# Minibinder design against a bacterial SpoU-type methyltransferase

The binder covers a surface of helices and loops on a bacterial tRNA/rRNA methyltransferase SpoU type domain-containing protein. The site combines a largely hydrophobic helix near the target's C-terminus, the loop leading into it, and a more polar region from earlier in the chain.

Target sequence: MNRKWIQHRFSGSVPCMKQVILCDIRSHYNVGAIFRTCDAAGVAKVWLAGVTPSPKDRFGRVVPEIHKTALGAEESIPSEVTTDVVATIAKLQAAGSTVVAIEQAPNSISLTNFVVPADVVYVLGSETKGLPPEILAAVDRVVEIPMLGIKESLNVSVACGIVLYH

Starting minibinder, 75 residues: GDEDEDEGEEIELSEEERKRIAEEMADLFMEIYDGRPLTDEQWRQIQEKSRLIERNREVKMAFLDKLDAAVARRR

The two are predicted to dock like this:
């Protein structure tokens, strides 16, 4: 038994480095909720892509609608805007991260069968449009949350919390 | 960037209903956090409560508050 991994703890029984990429999340309140959930789960970094609002506006001021749900978590967790998600995914993979899209797709695996890698990056997309094909083609794994035949998607901040706590 | 906000409409809920939904959802999340597999009924409850959280900001905030408290107790 390798005892070294026991000394690193992130929100569970197995040490894990976690990052999150937010693609085209439109709701400021959901982005703020995601930051709070990420803070609670010990997420190391949040990447902001597409139309996803940043916690700071172009003048560096706090965005109130994000702050209302994040309540300072957006200050605790480093975040970065990316203009090229596929290049960001490739860089994270080259650095040793397993990049996992959360999406219902024909080749997805159920979250209940998913073993969390030691260094994982979760990619979350628009609740209405999901993730673009180029992102799905770039990731290492596609994982879905059990939906039990229901067609409506989960709230994206809820989905984020489920996968982070898994 | 588009000006569109949340897609769901706000739903009126009593204070008692908001508190119950938030607490039940936090409890479900803590089952996941504790490594316990959820039953099909528990997954259905997550799906239903997720819709209410989407449509009521006060429930969303109450849920996040209860979740933070639950995680803090496990530190």
């Amino acid at each position: 038994m390798n005892r070294k991994w026991i000394q690193h703890r992130f929100s569970g029984s197995v040490p894990c480095m976690k990052q999150v990429i937010l693609c085209d999340i439109r709701s400021h309140y959901n982005v703020g909720a995601i930051f709070r959930t990420c803070d609670a789960a010990g997420v190391a970094k949040v990447w902001l892509a597409g139309v996803t609002p940043s916690p700071k506006d172009r003048f560096g001021r706090v965005v109130p609608e994000i702050h209302k749900t994040a309540l300072g978590a957006e200050e605790s967790i480093p975040s970065e805007v990316t203009t090229d998600v596929v290049a960001t995914i490739a860089k994270l993979q080259a650095a040793g991260s397993t990049v996992v899209a959360i999406e219902q797709a024909p080749n997805s695996i159920s979250l209940t069968n998913f073993v969390v890698p030691a260094d994982v990056v979760y990619v979350l997309g628009s609740e209405t449009k999901g993730l673009p094909p180029e992102i799905l083609a770039a990731v290492d794994r596609v994982v879905e949350i059990p939906m039990l035949g229901i067609k409506e998607s989960l709230n994206v901040s809820v989905a984020c919390g489920i996968v982070l706590y898994h | 960037g588009d000006e569109d906000e949340d897609e769901g409409e706000e739903i009126e809920l009593s204070e008692e209903e908001r508190k119950r939904i938030a607490e039940e959802m936090a409890d479900l999340f803590m089952e996941i956090y504790d490594g316990r597999p959820l039953t099909d009924e528990q997954w259905r409850q997550i799906q239903e409560k997720s819709r209410l959280i989407e449509r009521n900001r006060e429930v969303k905030m109450a849920f996040l508050d209860k979740l933070d408290a639950a995680v803090a107790r496990r530190r």

All structures and binding outcomes here are computed, not measured. Each design is made from, and compared with, the best so far, called the reference. Mutated residues belong to the binder, and the residues they contact belong to the target.

1. Glutamate goes in place of Asp6, tyrosine in place of Phe29 and methionine in place of Leu67. Asp6 grazes Ser27, Tyr29 and Asn30, Phe29 covers Val158, Gly161, Ile162 and Tyr165, and Leu67 meets Tyr165. Predicted effect on binding: severe impairment. No reliable pose emerges, and the mutations cannot be judged separately.

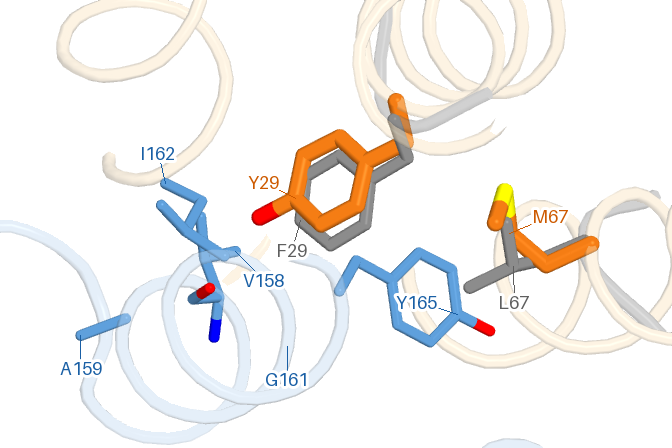
Tyr29 and Leu67's replacement, Met67 (orange, old side chains gray), are overlaid on the earlier pose beside target Val158, Ile162 and Tyr165 (blue). In every panel, a dashed line is a polar contact in that particular model; the text follows the consensus of the predictions, so the two can differ.

2. Here tyrosine in place of Arg57 is examined. This helix 3 arginine lies against Tyr29 and hydrogen-bonds to it, close to the similarly charged Lys68. Predicted binding is enhanced, and this becomes the reference. Tyr57 rests on Tyr29 and Thr69 and bonds to the Lys68 backbone, so added packing and relief of charge repulsion probably both help.

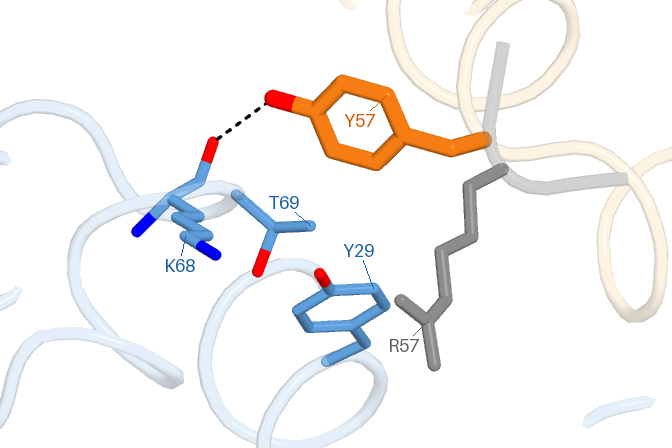
Tyrosine replaces Arg57 beside target Tyr29, Lys68 and Thr69.

3. Helix 3 takes tyrosine in place of Met61, methionine in place of Leu64 and glycine in place of Asp68. Met61 touches Thr69 and Leu71, Leu64 touches Ala33 and Arg36, and Asp68 forms a salt bridge with Arg36. Modelled hold on the target: far looser. The binder has no dependable placement. Crowding, removal of the bridging acid or glycine's weakening of the helix could each contribute.

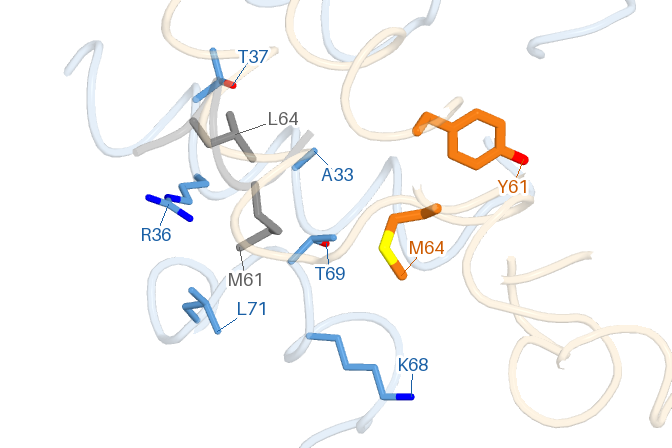
The new Tyr61 and Met64 are overlaid on the earlier pose near target Ala33, Arg36, Thr69 and Leu71.

4. Histidine goes in place of Gln47, which lies against Met147 and Ile150 from helix 2. The prediction is an improvement, and the mutation is carried forward. His47 keeps both contacts, reaches Leu154 and hydrogen-bonds to the Pro146 backbone. A flat, polar ring seems to suit a loop offering both hydrophobic side chains and exposed backbone.

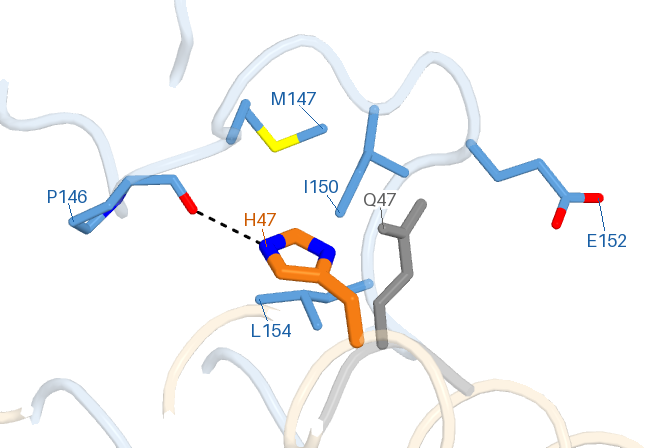
Histidine replaces Gln47 among target Pro146, Met147, Ile150 and Leu154.

5. Aspartate in place of Glu5 alters an N-terminal loop residue with no lasting target contact. Predicted binding is essentially unaffected, and the reference stays. The shorter acid also finds no partner.

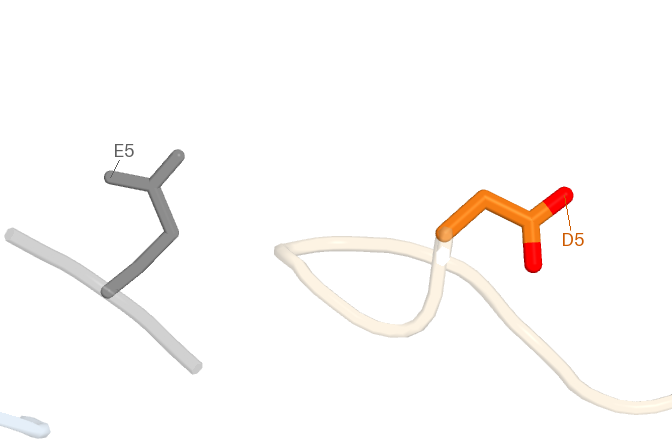
Aspartate replaces Glu5, with no target residue nearby.

6. This design has phenylalanine in place of Ile32, leucine in place of Asp68 and phenylalanine in place of Arg75. Ile32 meets Ile162, Tyr165 and His166, Asp68 pairs with Arg36, and Arg75 bonds to the Ala40 backbone. Expected hold: much looser, with no trustworthy pose. Both designs lacking Asp68 fare badly, which suggests its salt bridge matters, though neither isolates it.

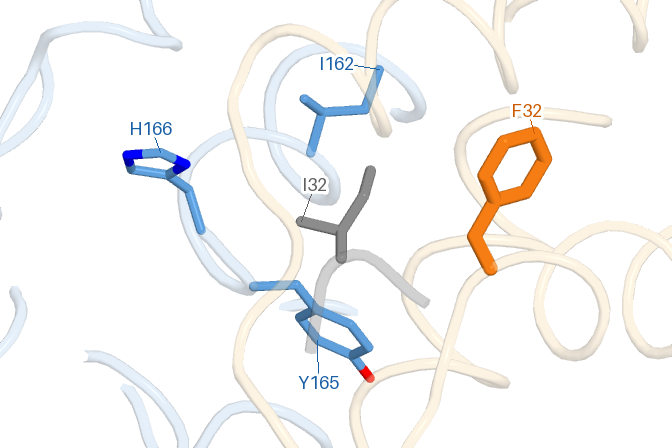
Phenylalanine in place of Ile32 is overlaid on the earlier pose near target Ile162, Tyr165 and His166.

7. Proline goes in place of Glu9, a loop residue without a steady partner. Computed result: a probable wash. Pro9 has none either, so any stiffening probably falls outside the interface.

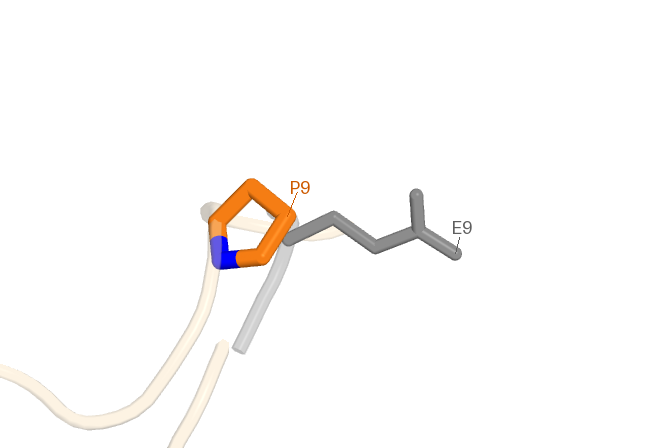
Proline replaces Glu9, with no target residue in view.

8. Here serine is examined in place of Glu54, which touches and hydrogen-bonds to Asn155 from helix 2. Modelled binding is about the same, so the reference stands. Ser54 keeps the hydrogen bond, although binder Arg51 loses its salt bridge to Glu152. A small polar side chain appears sufficient.

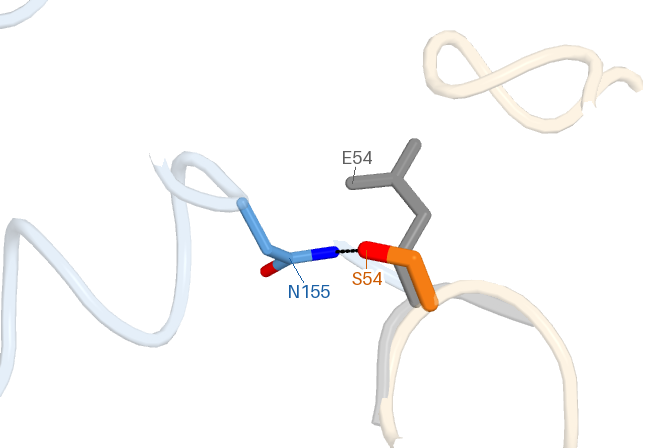
Serine replaces Glu54 beside target Asn155.

9. The mutation is aspartate in place of Glu3, a loop residue resting on Arg26. Predicted hold: neither tighter nor looser. Asp3 makes no persistent contact, suggesting that touching Arg26 is worth little.

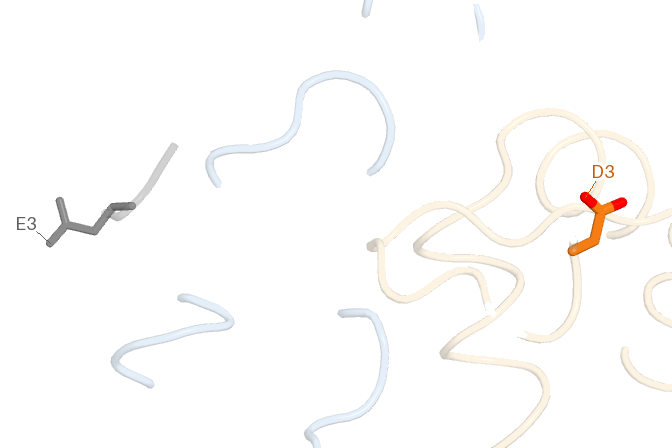
Aspartate replaces Glu3, with no target residue close by.

10. Glutamine goes in place of Tyr33, which leans on Tyr165 from helix 1. The prediction is a wash. Gln33 still touches Tyr165 and adds a hydrogen bond between their backbones, and binder Met30 also reaches Tyr165. Elsewhere, binder Arg51 loses its bridge to Glu152 and binder Tyr57 its packing against Lys68, so gains and losses may cancel.

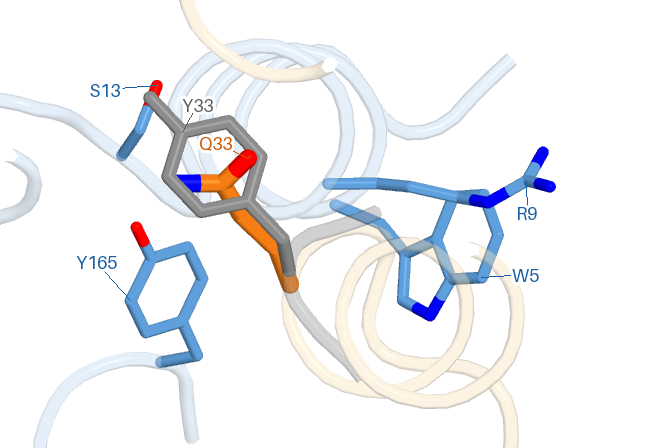
Glutamine replaces Tyr33 near target Trp5, Arg9 and Tyr165.

11. Glutamate in place of Asp34 lengthens a helix 1 residue with no regular target contact. Computed binding is effectively unchanged. Glu34 keeps the charge and remains unengaged.

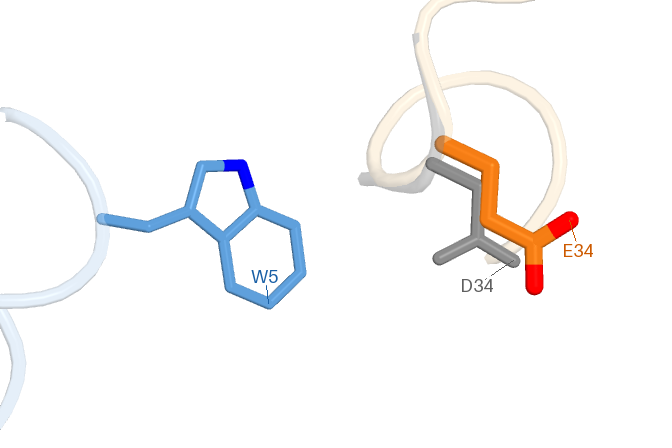
Glutamate replaces Asp34 near target Trp5.

12. This design puts leucine in place of Asp6, tyrosine in place of Phe29 and isoleucine in place of Arg74. Asp6 sits near the similarly charged Glu127, Phe29 covers Val158, Gly161, Ile162 and Tyr165, and Arg74 has no steady partner. Expected hold: about the same, and nothing is kept. Leu6 and Ile74 make no lasting contact. Binder Tyr29 bonds to the Val158 backbone and retains the other three contacts, while binder Met30 reaches Tyr165. Tyrosine can evidently fit here, so it is unlikely to explain design 1 alone.

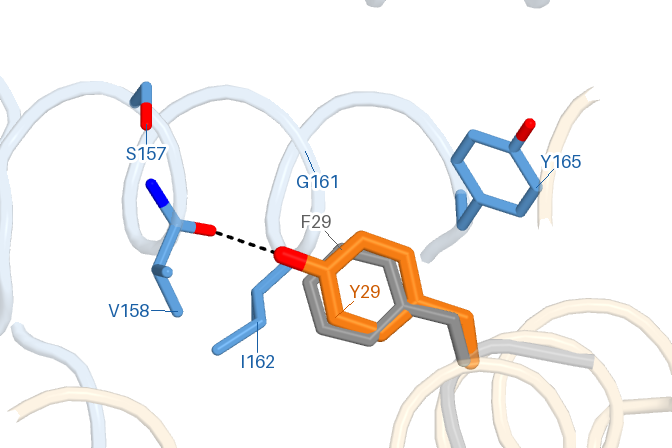
Tyrosine replaces Phe29 beside target Val158, Gly161, Ile162 and Tyr165.

13. Phenylalanine goes in place of Glu3, isoleucine in place of Glu54 and glutamine in place of Arg55. The old residues respectively touch Arg26, hydrogen-bond to Asn155 and form a salt bridge with Glu152. Predicted effect: major impairment. Ile54 touches Asn155 without bonding, Phe3 and Gln55 lack partners, the pose shifts, and binder Ile53 leaves Val158. Losing two polar links together may unseat helix 2.

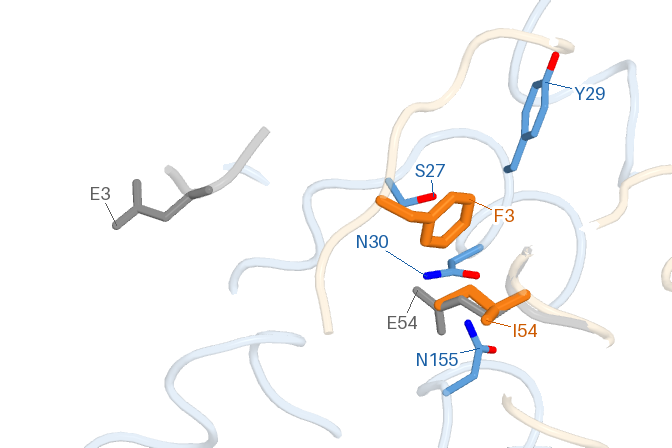
Phenylalanine replaces Glu3 and isoleucine replaces Glu54, shown with target Tyr29, Asn30 and Asn155.

14. Here glutamine is examined in place of Ile46, a helix 2 residue that only brushes Leu154, Val158 and Ile162. Predicted binding is greatly diminished, and no reliable pose is found. Such light contacts do not explain the loss. Ile46 may support the binder's own core, or a polar amide may be costly beside this hydrophobic patch.

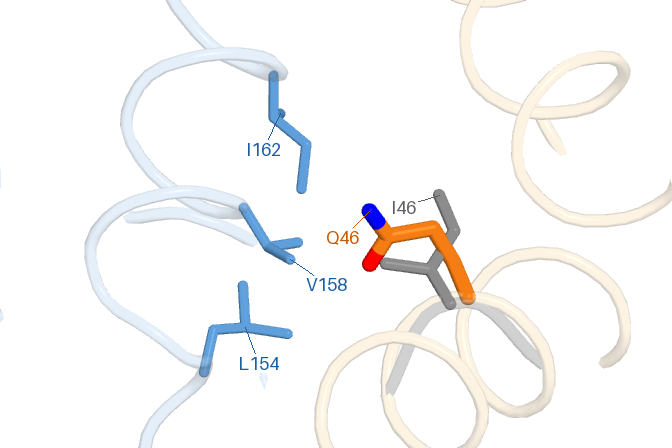
Glutamine in place of Ile46 is overlaid on the earlier pose near target Leu154, Val158 and Ile162.

15. The mutation is tyrosine in place of Lys60, which hydrogen-bonds to Asn30 from helix 3. Modelled hold: looser. Tyr60 instead touches Ala33 and bonds to Thr37, and binder Ile53 gains a backbone hydrogen bond to target Tyr29. These contacts give no clear cause, though the ring may be too bulky here.

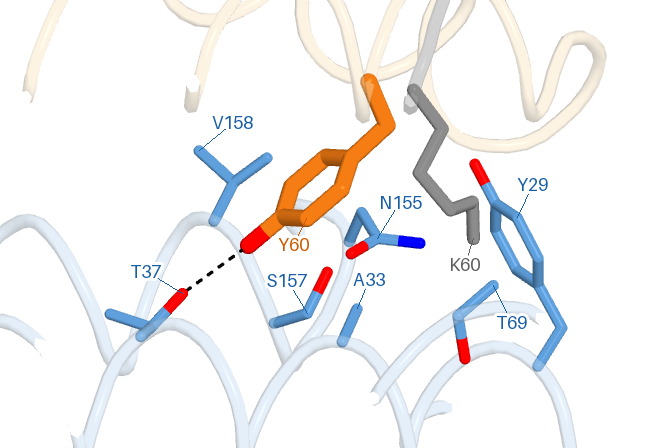
Tyrosine replaces Lys60 near target Tyr29, Ala33 and Thr37.

16. Proline goes in place of Glu7, valine in place of Tyr33 and leucine in place of Lys60. Glu7 has no steady partner, Tyr33 leans on Tyr165, and Lys60 bonds to Asn30. Computed result: an improvement, and all three enter the reference. Pro7 stays free, Val33 keeps the Tyr165 contact, and Leu60 rests on Ala33. Binder Phe29 stops packing against Tyr165, as does binder Glu54 against Asn155. Leucine may suit the small nonpolar Ala33 better than lysine or tyrosine does, but its contribution is not isolated.

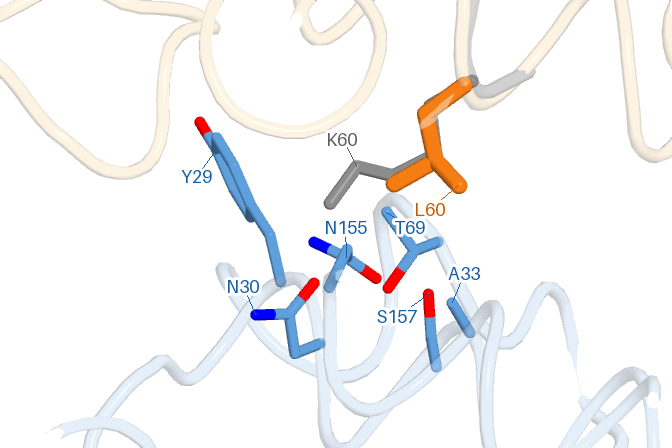
Leucine replaces Lys60 near target Asn30 and Ala33.

17. This design examines leucine in place of Phe29, isoleucine in place of Arg51 and glutamine in place of Ile53. Phe29 covers Val158, Gly161 and Ile162, Arg51 touches Glu152, and Ile53 meets Val158. Predicted binding is sharply diminished. Ile51 still touches Glu152, but Leu29 only skims Gly161 and Ile162, and Gln53 hardly reaches Asn155 and Val158. Binder Ser50 gains contact with Leu154, and binder Glu54 approaches the similarly charged Glu127. Thinner hydrophobic cover around Val158 is a plausible cause.

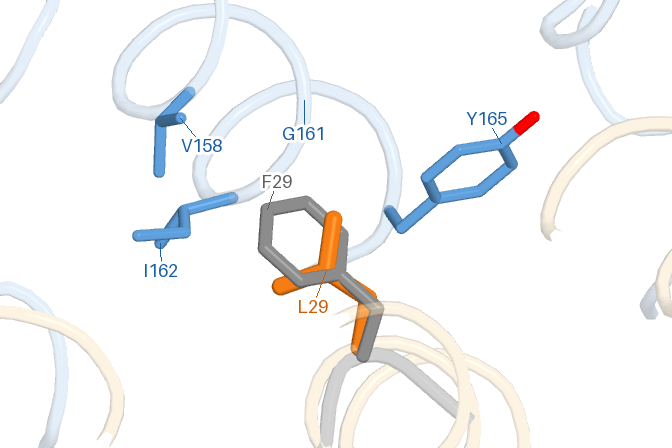
Leucine replaces Phe29 near target Val158, Gly161 and Ile162.

18. The mutation is lysine in place of Arg51, which lies against Glu152. Expected hold: neither tighter nor looser, so arginine stays. Lys51 keeps the contact and adds a salt bridge. As in designs 8 and 10, this bridge seems to count for little.

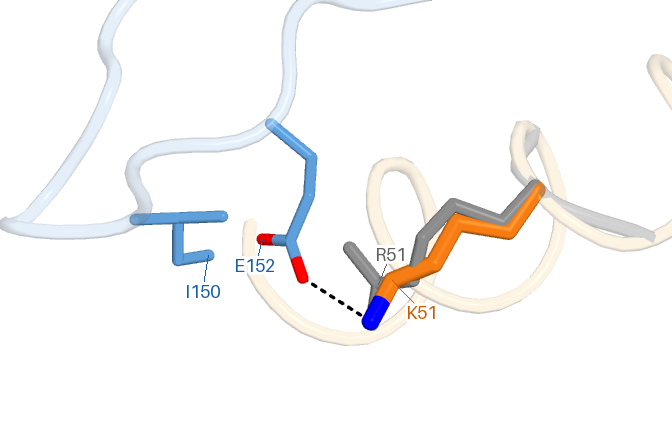
Lysine replaces Arg51 beside target Ile150 and Glu152.

Design 16 is the best overall and is predicted to bind far better than the start, with a confidently modelled interface. Its new residues are Pro7, Val33, His47, Tyr57 and Leu60.

Final sequence: GDEDEDPGEEIELSEEERKRIAEEMADLFMEIVDGRPLTDEQWRQIHEKSRLIERNYEVLMAFLDKLDAAVARRR

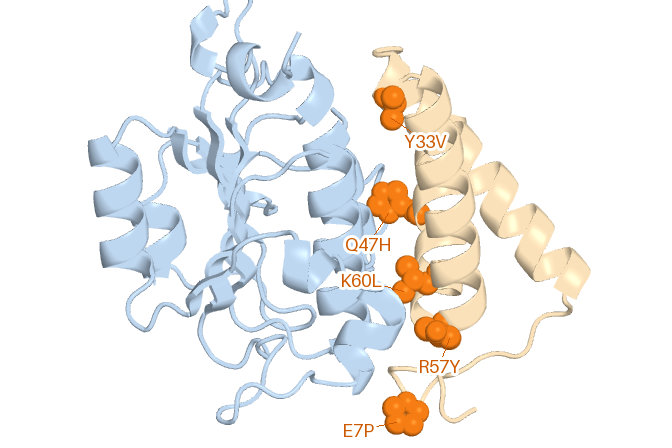
The final complex shows the target in pale blue, the binder in pale orange and the mutated side chains as orange spheres.

The predictions favor hydrophobic cover over target Val158, Gly161, Ile162 and Tyr165, supplied by binder Met25, Phe29, Ile32, Val33, Ile53, Leu67 and Val71. Binder position 29 appears to want an aromatic ring, while position 33 is permissive. Along the adjoining target loop, binder Trp43 supplies bulk, His47 combines packing with a backbone hydrogen bond, and Ser50 and a polar residue at 54 bond to target Asn155.

On binder helix 3, they favor tyrosine over arginine at 57, near target Lys68, and probably a medium aliphatic side chain at 60. Binder Met61 and Leu64 add nonpolar packing, while Asp65 and Asp68 pair with target Arg36. The predictions argue against glutamine at binder position 46 and tyrosine at 60 and, less certainly, against removing Asp68 or stripping polar links from 54 and 55 together. Single mutations in the binder's N-terminal loop bring no predicted gain.